The site on this Helcococcus acylphosphatase posed a problem of mixed chemistry. A binder had to cover aromatic rings on two helices while accommodating charged side chains and a glycine-containing loop close by. The starting design was a 66-residue, four-helix minibinder. Nothing was measured in the lab: the structures were predicted, and every effect was judged by computation.

Target: MSFWDLFKNKKAEEIPVFADSPLKAYECIFEGRVQGVGFRYTVFDYANKLNLQGWVKNLDNGNVEAVIQGPDEKVDHLIKMMDQYSFAKIEKLNKKEIAINEEFEGFEIR

Starting binder: SELEEEFAEILKTNPELAVLFRVIVEAIQNGNTEQVEKLLKQLIDDEYPPKVVDVFKEMVKELMAQ

Here is the predicted structure of the unmutated complex.
């Protein structure tokens, strides 16, 4: 097996199968040790695996802002996974429901 | 190879970069070259040392050449 095979998506993902849930959009402000620890990369990775839409970016004040749109149970799961991300520490989360943006097509890092 | 050994050392020192590399590999597999370029730029935006950036770019270049 080549070195590259270690990084290809050959391992089954541990993402649960979700029942249908309402489509929601949220603005999330993550405070804590959340910059410089791969937090945005991990949000991006999980959001893509969950087929969520929106974006994530670093704020000048050290916080991370994300807009996360999709089935509500998937959004909750993403946030739970980020709380378990060992290289970061979320000390405070402000999660606010916002209007659906129909122009989102995927998830991006800004 | 020397490149692969150097990359492994970078991941030991910066284990969060394994996440970034995995998402880059996924973008390559999907043919999304624009996304690959954006993700590589994150290394610069996150102020990793130039050596780390160079090794990452070389690893990605070799993968894309296969």
């Amino acid at each position: 097996m080549s070195f590259w095979d270690l990084f290809k998506n050959k391992k089954a993902e541990e993402i649960p199968v979700f029942a249908d849930s309402p489509l929601k959009a949220y603005e999330c402000i993550f405070e804590g040790r959340v910059q410089g620890v791969g937090f945005r990369y991990t949000v991006f990775d999980y959001a893509n695996k969950l087929n969520l839409q929106g974006w994530v970016k670093n704020l000048d004040n050290g916080n991370v802002e994300a807009v996360i749109q999709g089935p509500d149970e998937k959004v909750d799961h993403l946030i739970k996974m980020m709380d378990q991300y060992s290289f970061a520490k979320i000390e405070k989360l402000n999660k606010k429901e916002i209007a659906i943006n129909e122009e989102f097509e995927g998830f991006e890092i800004r | 190879s020397e490149l692969e050994e150097e990359f492994a050392e970078i991941l030991k020192t910066n284990p969060e970069l394994a996440v970034l590399f995995r998402v880059i590999v996924e973008a390559i597999q999907n043919g999304n070259t624009e996304q690959v370029e954006k993700l590589l730029k994150q290394l610069i935006d996150d102020e990793y040392p130039p050596k780390v950036v160079d090794v990452f770019k070389e690893m990605v270049k070799e993968l894309m050449a296969q």

At the outset, binder helices 1, 2 and 4 met the target's Phe3, Trp4 and Phe7, while helices 2 and 3 lay against its Tyr41 and Phe44.

## Position 63

L63V left predicted binding about the same, and the starting design was kept. This helix 4 position touched the target's Trp4 with either side chain, so leucine's extra carbon seemed dispensable.

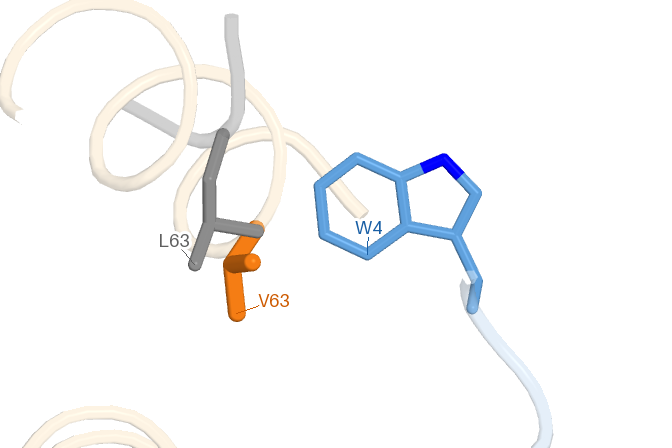
L63V beside Trp4, with the old side chain gray, the new one orange and target residues blue. The close-ups each come from a single predicted structure, whose polar contacts are dashed; a bond that most other predictions lack is treated as absent in the text.

## Positions 59 and 63

M59A/L63V came out ahead in the prediction and became the best design so far. Ala59 gave up methionine's contact with the target's Phe3 but kept Trp4, which binder residues 3, 4 and 7 now also reached. Since L63V alone was neutral, the alanine probably made the difference, perhaps by letting the indole settle against helix 1.

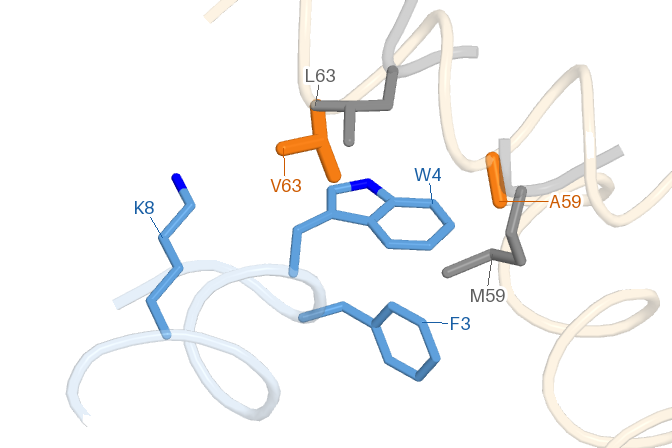
M59A/L63V with the target's Phe3, Trp4 and Lys8.

## Position 16

With E16K, computed binding went down, and the mutation was dropped. On helix 2, glutamate had touched the target's Val37 and Tyr41, whereas lysine reached only Gly36. A positive charge may also have been unwelcome near the target's Arg40.

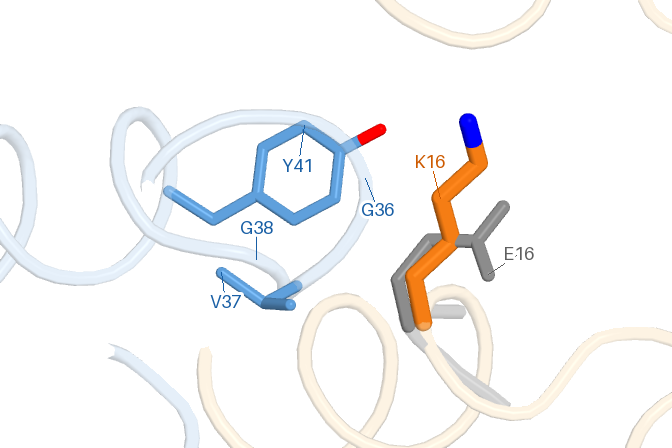
E16K with the target's Gly36, Val37, Gly38 and Tyr41.

## Positions 21 and 39

F21L/L39A fell far behind in the prediction. Leu21, on helix 2, still met the target's Trp4 and Phe7, though without a ring to set against theirs. Ala39, on helix 3, lost the target's Phe44. Either reduction in hydrophobic surface could have been responsible.

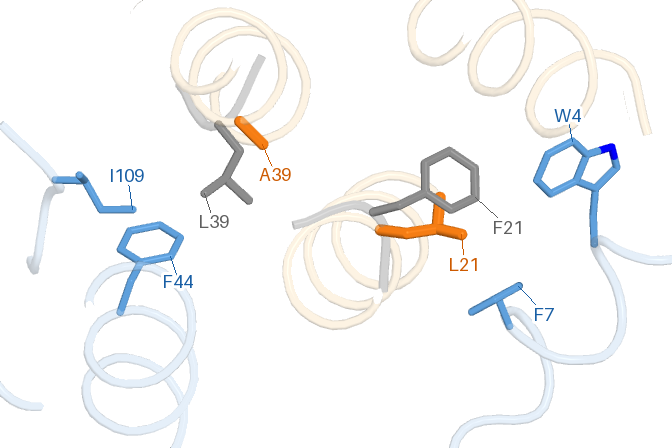
F21L/L39A with the target's Trp4, Phe7, Phe44 and Ile109.

## Position 39

L39F was predicted to weaken binding and was set aside. Phenylalanine lay against the target's Phe44 just as leucine had, so the contacts left the loss unexplained. The rigid ring may simply have fitted less well.

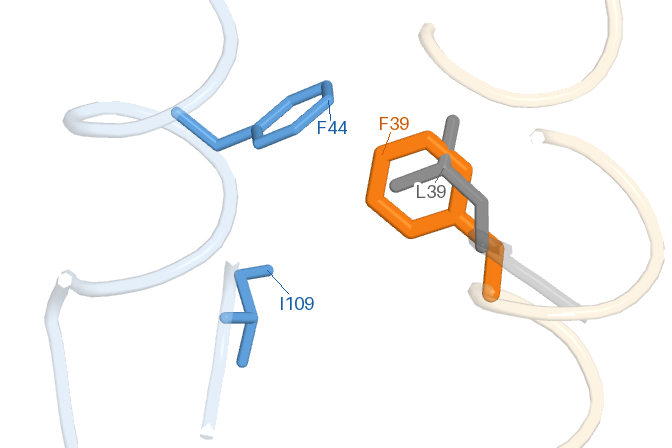
L39F with the target's Phe44 and Ile109.

## Positions 26 and 39

Predicted binding was weaker for E26M/L39F. Glu26, on helix 2, had formed a salt bridge with the target's Lys49 while sitting near the like-charged Asp45; methionine only grazed the two. Removing that possible repulsion, along with the bridge, did not rescue L39F.

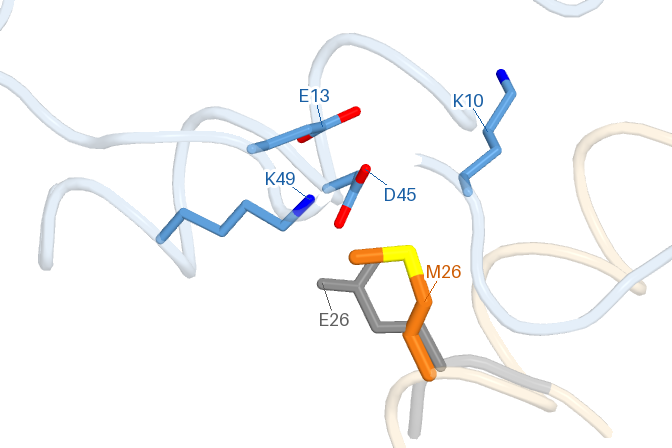
E26M with the target's Lys10, Glu13, Asp45 and Lys49.

## Positions 39 and 42

L39W/Q42M came out behind in the prediction. Trp39 reached the target's Tyr41 as well as Phe44, and neighbouring Met42 retained glutamine's contact with Ile109. Elsewhere, the binder's Val19 lost the target's Gly38 and its Gln66 lost Trp4, hinting that added bulk had shifted the fit.

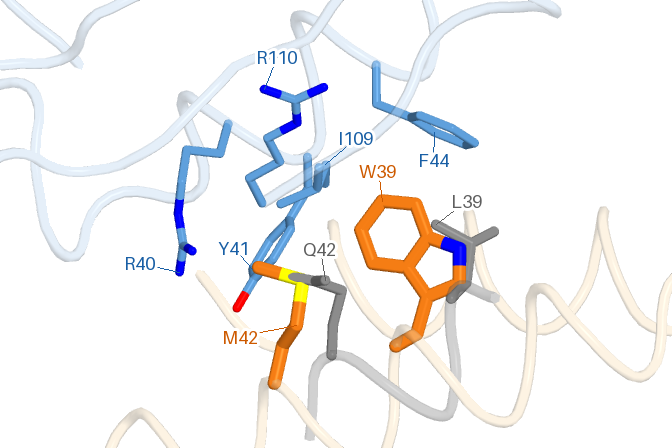
L39W/Q42M with the target's Arg40, Tyr41, Phe44, Ile109 and Arg110.

## Positions 25 and 42

Computed binding went down with V25L/Q42M. Leu25, on helix 2, kept the target's Phe7 but lost Lys8, while Met42 added Tyr41. The binder's Val19 and Gln66 again lost contacts. That cast suspicion on the shared Q42M, although it was never tried alone.

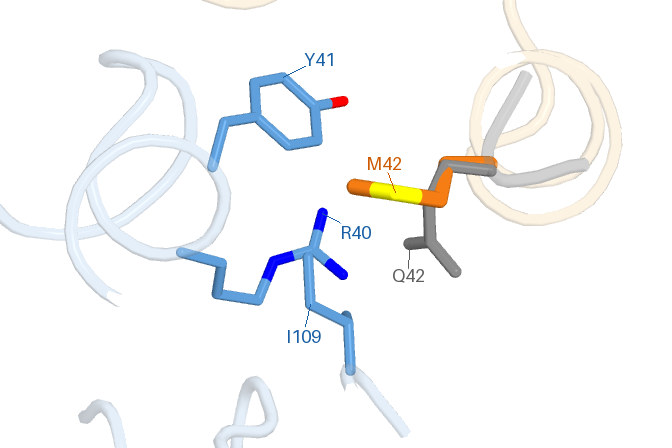
Q42M with the target's Arg40, Tyr41 and Ile109.

## Positions 21 and 39

F21L/L39E made predicted binding far weaker. The complex could not be modelled with confidence, so there were no new contacts to read. Placing a carboxylate against the target's Phe44 was plausibly costly, but F21L had now appeared in two large losses.

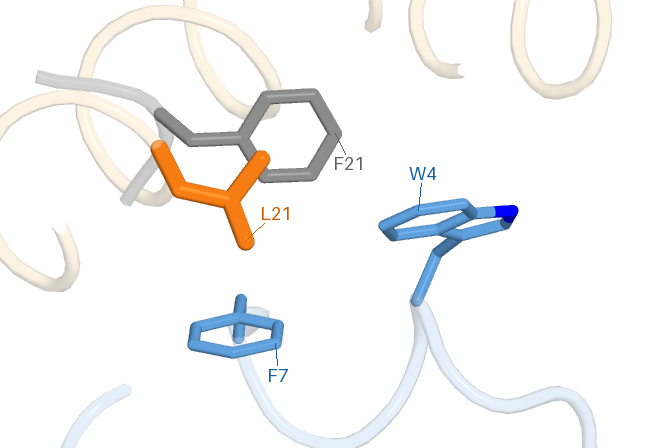
F21L with the target's Trp4 and Phe7.

## Position 23

V23I was predicted to strengthen binding and joined M59A/L63V in the best design so far. Valine had touched the target's Asp45; isoleucine also reached Tyr41, which gained a hydrogen bond from the binder's Tyr48. One extra carbon on helix 2 apparently filled space beside the ring.

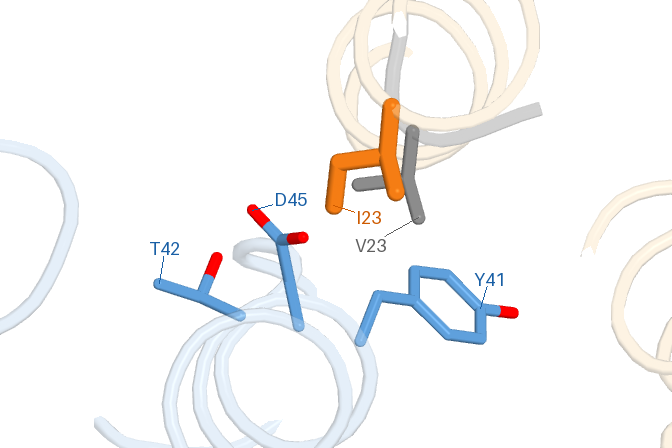
V23I with the target's Tyr41, Thr42 and Asp45.

## Positions 4 and 15

Computed binding went up with E4Q/P15I, and both mutations were carried forward. Gln4, on helix 1, kept glutamate's contacts with the target's Phe3 and Trp4. At the start of helix 2, Ile15 rested on the target's Phe87, which proline had not held steadily in the preceding design, and the binder's Val19 joined it. This hydrophobic cluster was an attractive explanation, but neither mutation was tested separately.

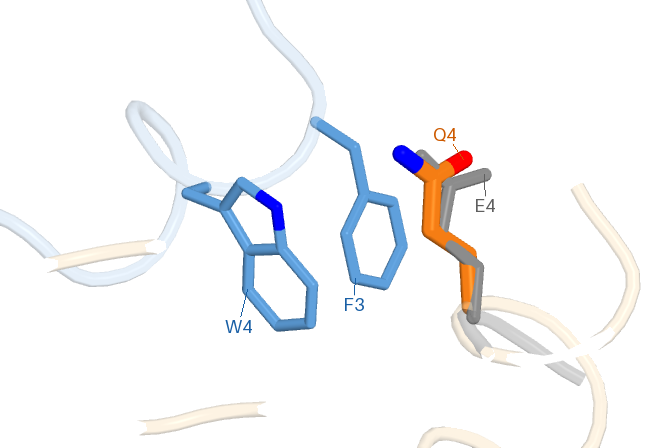
E4Q with the target's Phe3 and Trp4.

## Position 29

Q29L made no real difference to predicted binding and was not kept. Leucine preserved this helix 2 contact with the target's Lys8 but could not make glutamine's hydrogen bond to the Asn9 backbone. That bond seemed to contribute little overall.

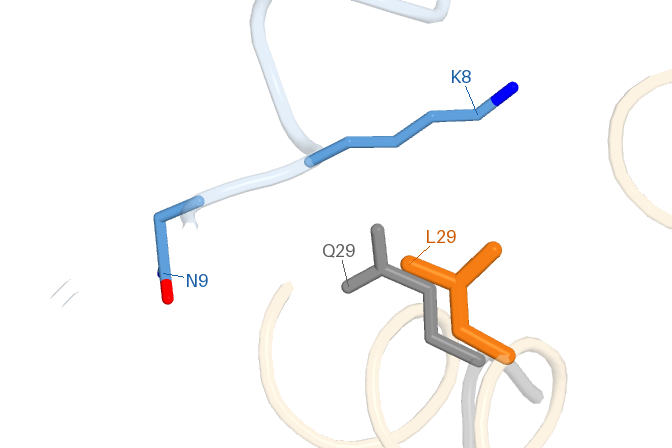
Q29L with the target's Lys8 and Asn9.

## Positions 16 and 62

Predicted binding was much weaker with E16L/E62F. Glu16 had lain along the target's Gly36, Val37 and Gly38, hydrogen-bonding to the Gly38 backbone; leucine touched only Gly36. On helix 4, Phe62 met the target's Trp4 as glutamate had, but the binder's Val63 lost that ring. A poor fit at either place could have explained the drop.

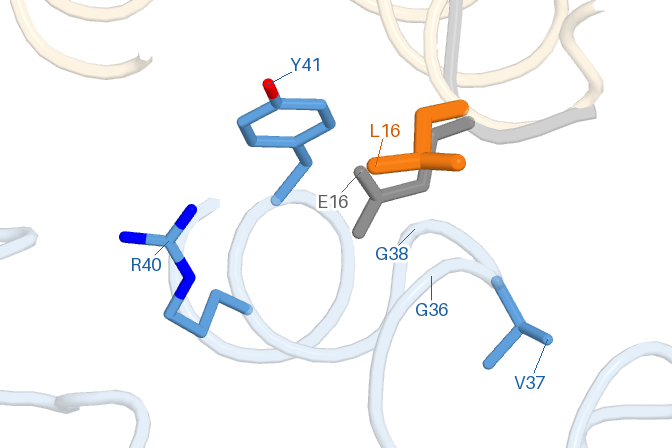
E16L with the target's Gly36, Val37, Gly38, Arg40 and Tyr41.

## Position 21

F21H came out behind in the prediction. Histidine held neither of phenylalanine's target partners, Trp4 and Phe7, and the binder's Gln4 and Phe7 also lost Trp4. A smaller, polar ring seemed unable to hold this cluster together, consistent with the losses in both F21L mutants.

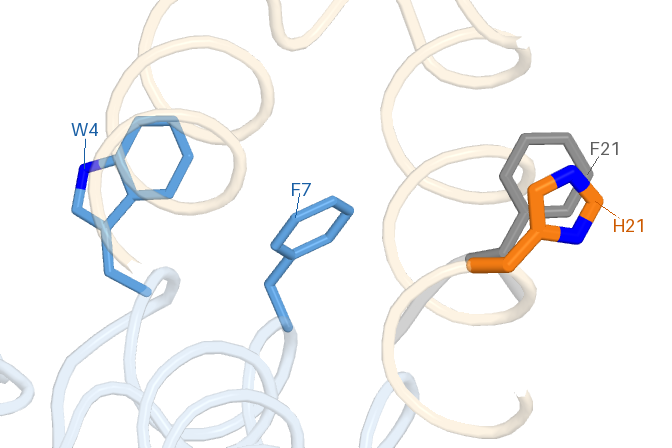
F21H with the target's Trp4 and Phe7.

## Positions 16 and 43

E16A/L43F gave stronger predicted binding and became the best design so far. Alanine stayed against the target's Gly36 and Val37 despite losing the Gly38 hydrogen bond. Position 43 had no lasting target contact before or after, but the adjacent Gln42 gained a hydrogen bond to the target's Arg110 backbone. Phe43 may have adjusted helix 3, although its share of the gain was unresolved.

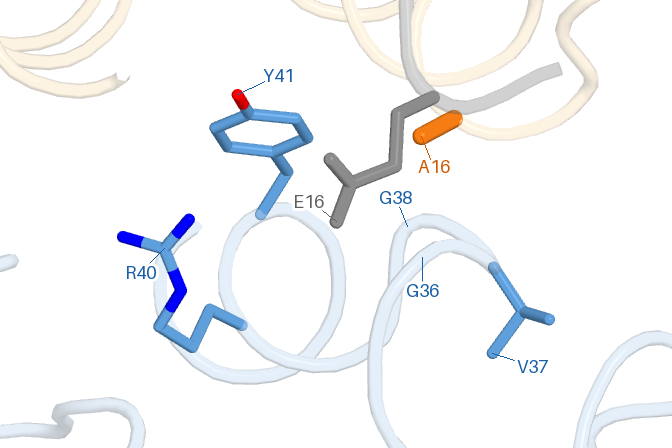
E16A with the target's Gly36, Val37, Gly38, Arg40 and Tyr41.

## Positions 16 and 29

With A16E/Q29K, computed binding stayed about level, and neither mutation was adopted. Glu16 recovered its hydrogen bond to the target's Gly38, while Lys29 let go of the target's Lys8 and Asn9. Unless those effects cancelled, alanine and glutamate served similarly, which would point to L43F for the previous gain.

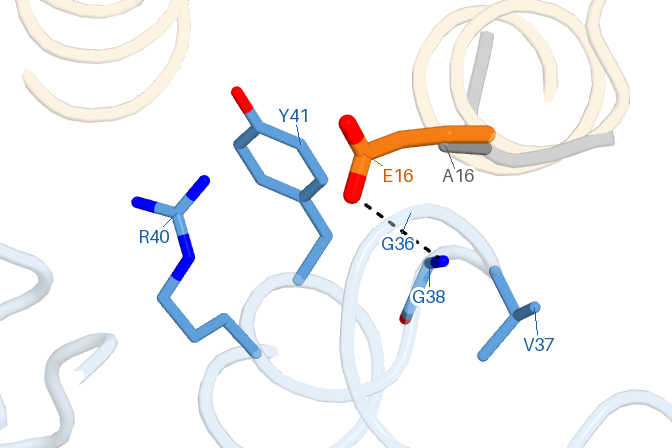
A16E with the target's Gly36, Val37, Gly38, Arg40 and Tyr41.

## What the target wants

The best design overall carried E4Q/P15I/E16A/V23I/L43F/M59A/L63V. Its interface was confidently modelled, and its predicted binding was far stronger than that of the starting design.

Final binder: SELQEEFAEILKTNIALAVLFRIIVEAIQNGNTEQVEKLLKQFIDDEYPPKVVDVFKEAVKEVMAQ

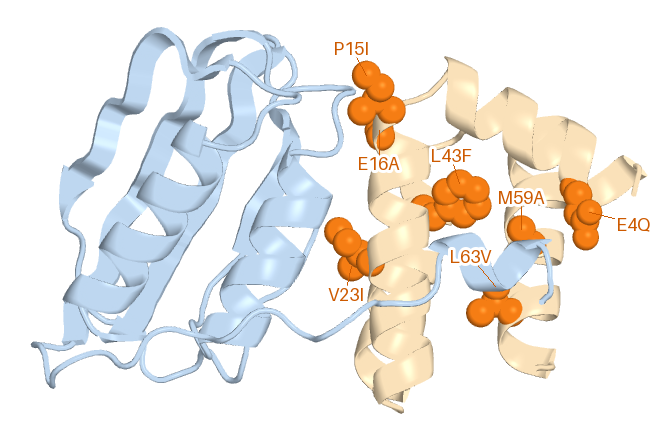
The final complex, with the target pale blue, the binder pale orange and side chains that differ from the start shown as orange spheres.

The predictions favored hydrophobic side chains sized to the target's rings. Around its Trp4 and Phe7, that meant phenylalanine at binder position 21 and a small alanine at 59, alongside Val63. Isoleucine at 23 suited the target's Tyr41, and leucine at 39 suited its Phe44. Ile15 against the target's Phe87 and the binder's Phe43 each arrived in a favorable pair, so their individual worth was less certain.

Among the polar contacts, the favored design retained Glu26 against the target's Lys49, Asp46 against its Arg40 and Tyr41, and Gln42 against its Arg110 backbone. Alanine or glutamate suited binder position 16, and position 29 was tolerant. The predictions argued against lysine at 16, histidine at 21 and phenylalanine at 39. On evidence from paired mutations only, they also disfavored leucine at 16, 21 or 25, alanine, glutamate or tryptophan at 39, methionine at 42 and phenylalanine at 62.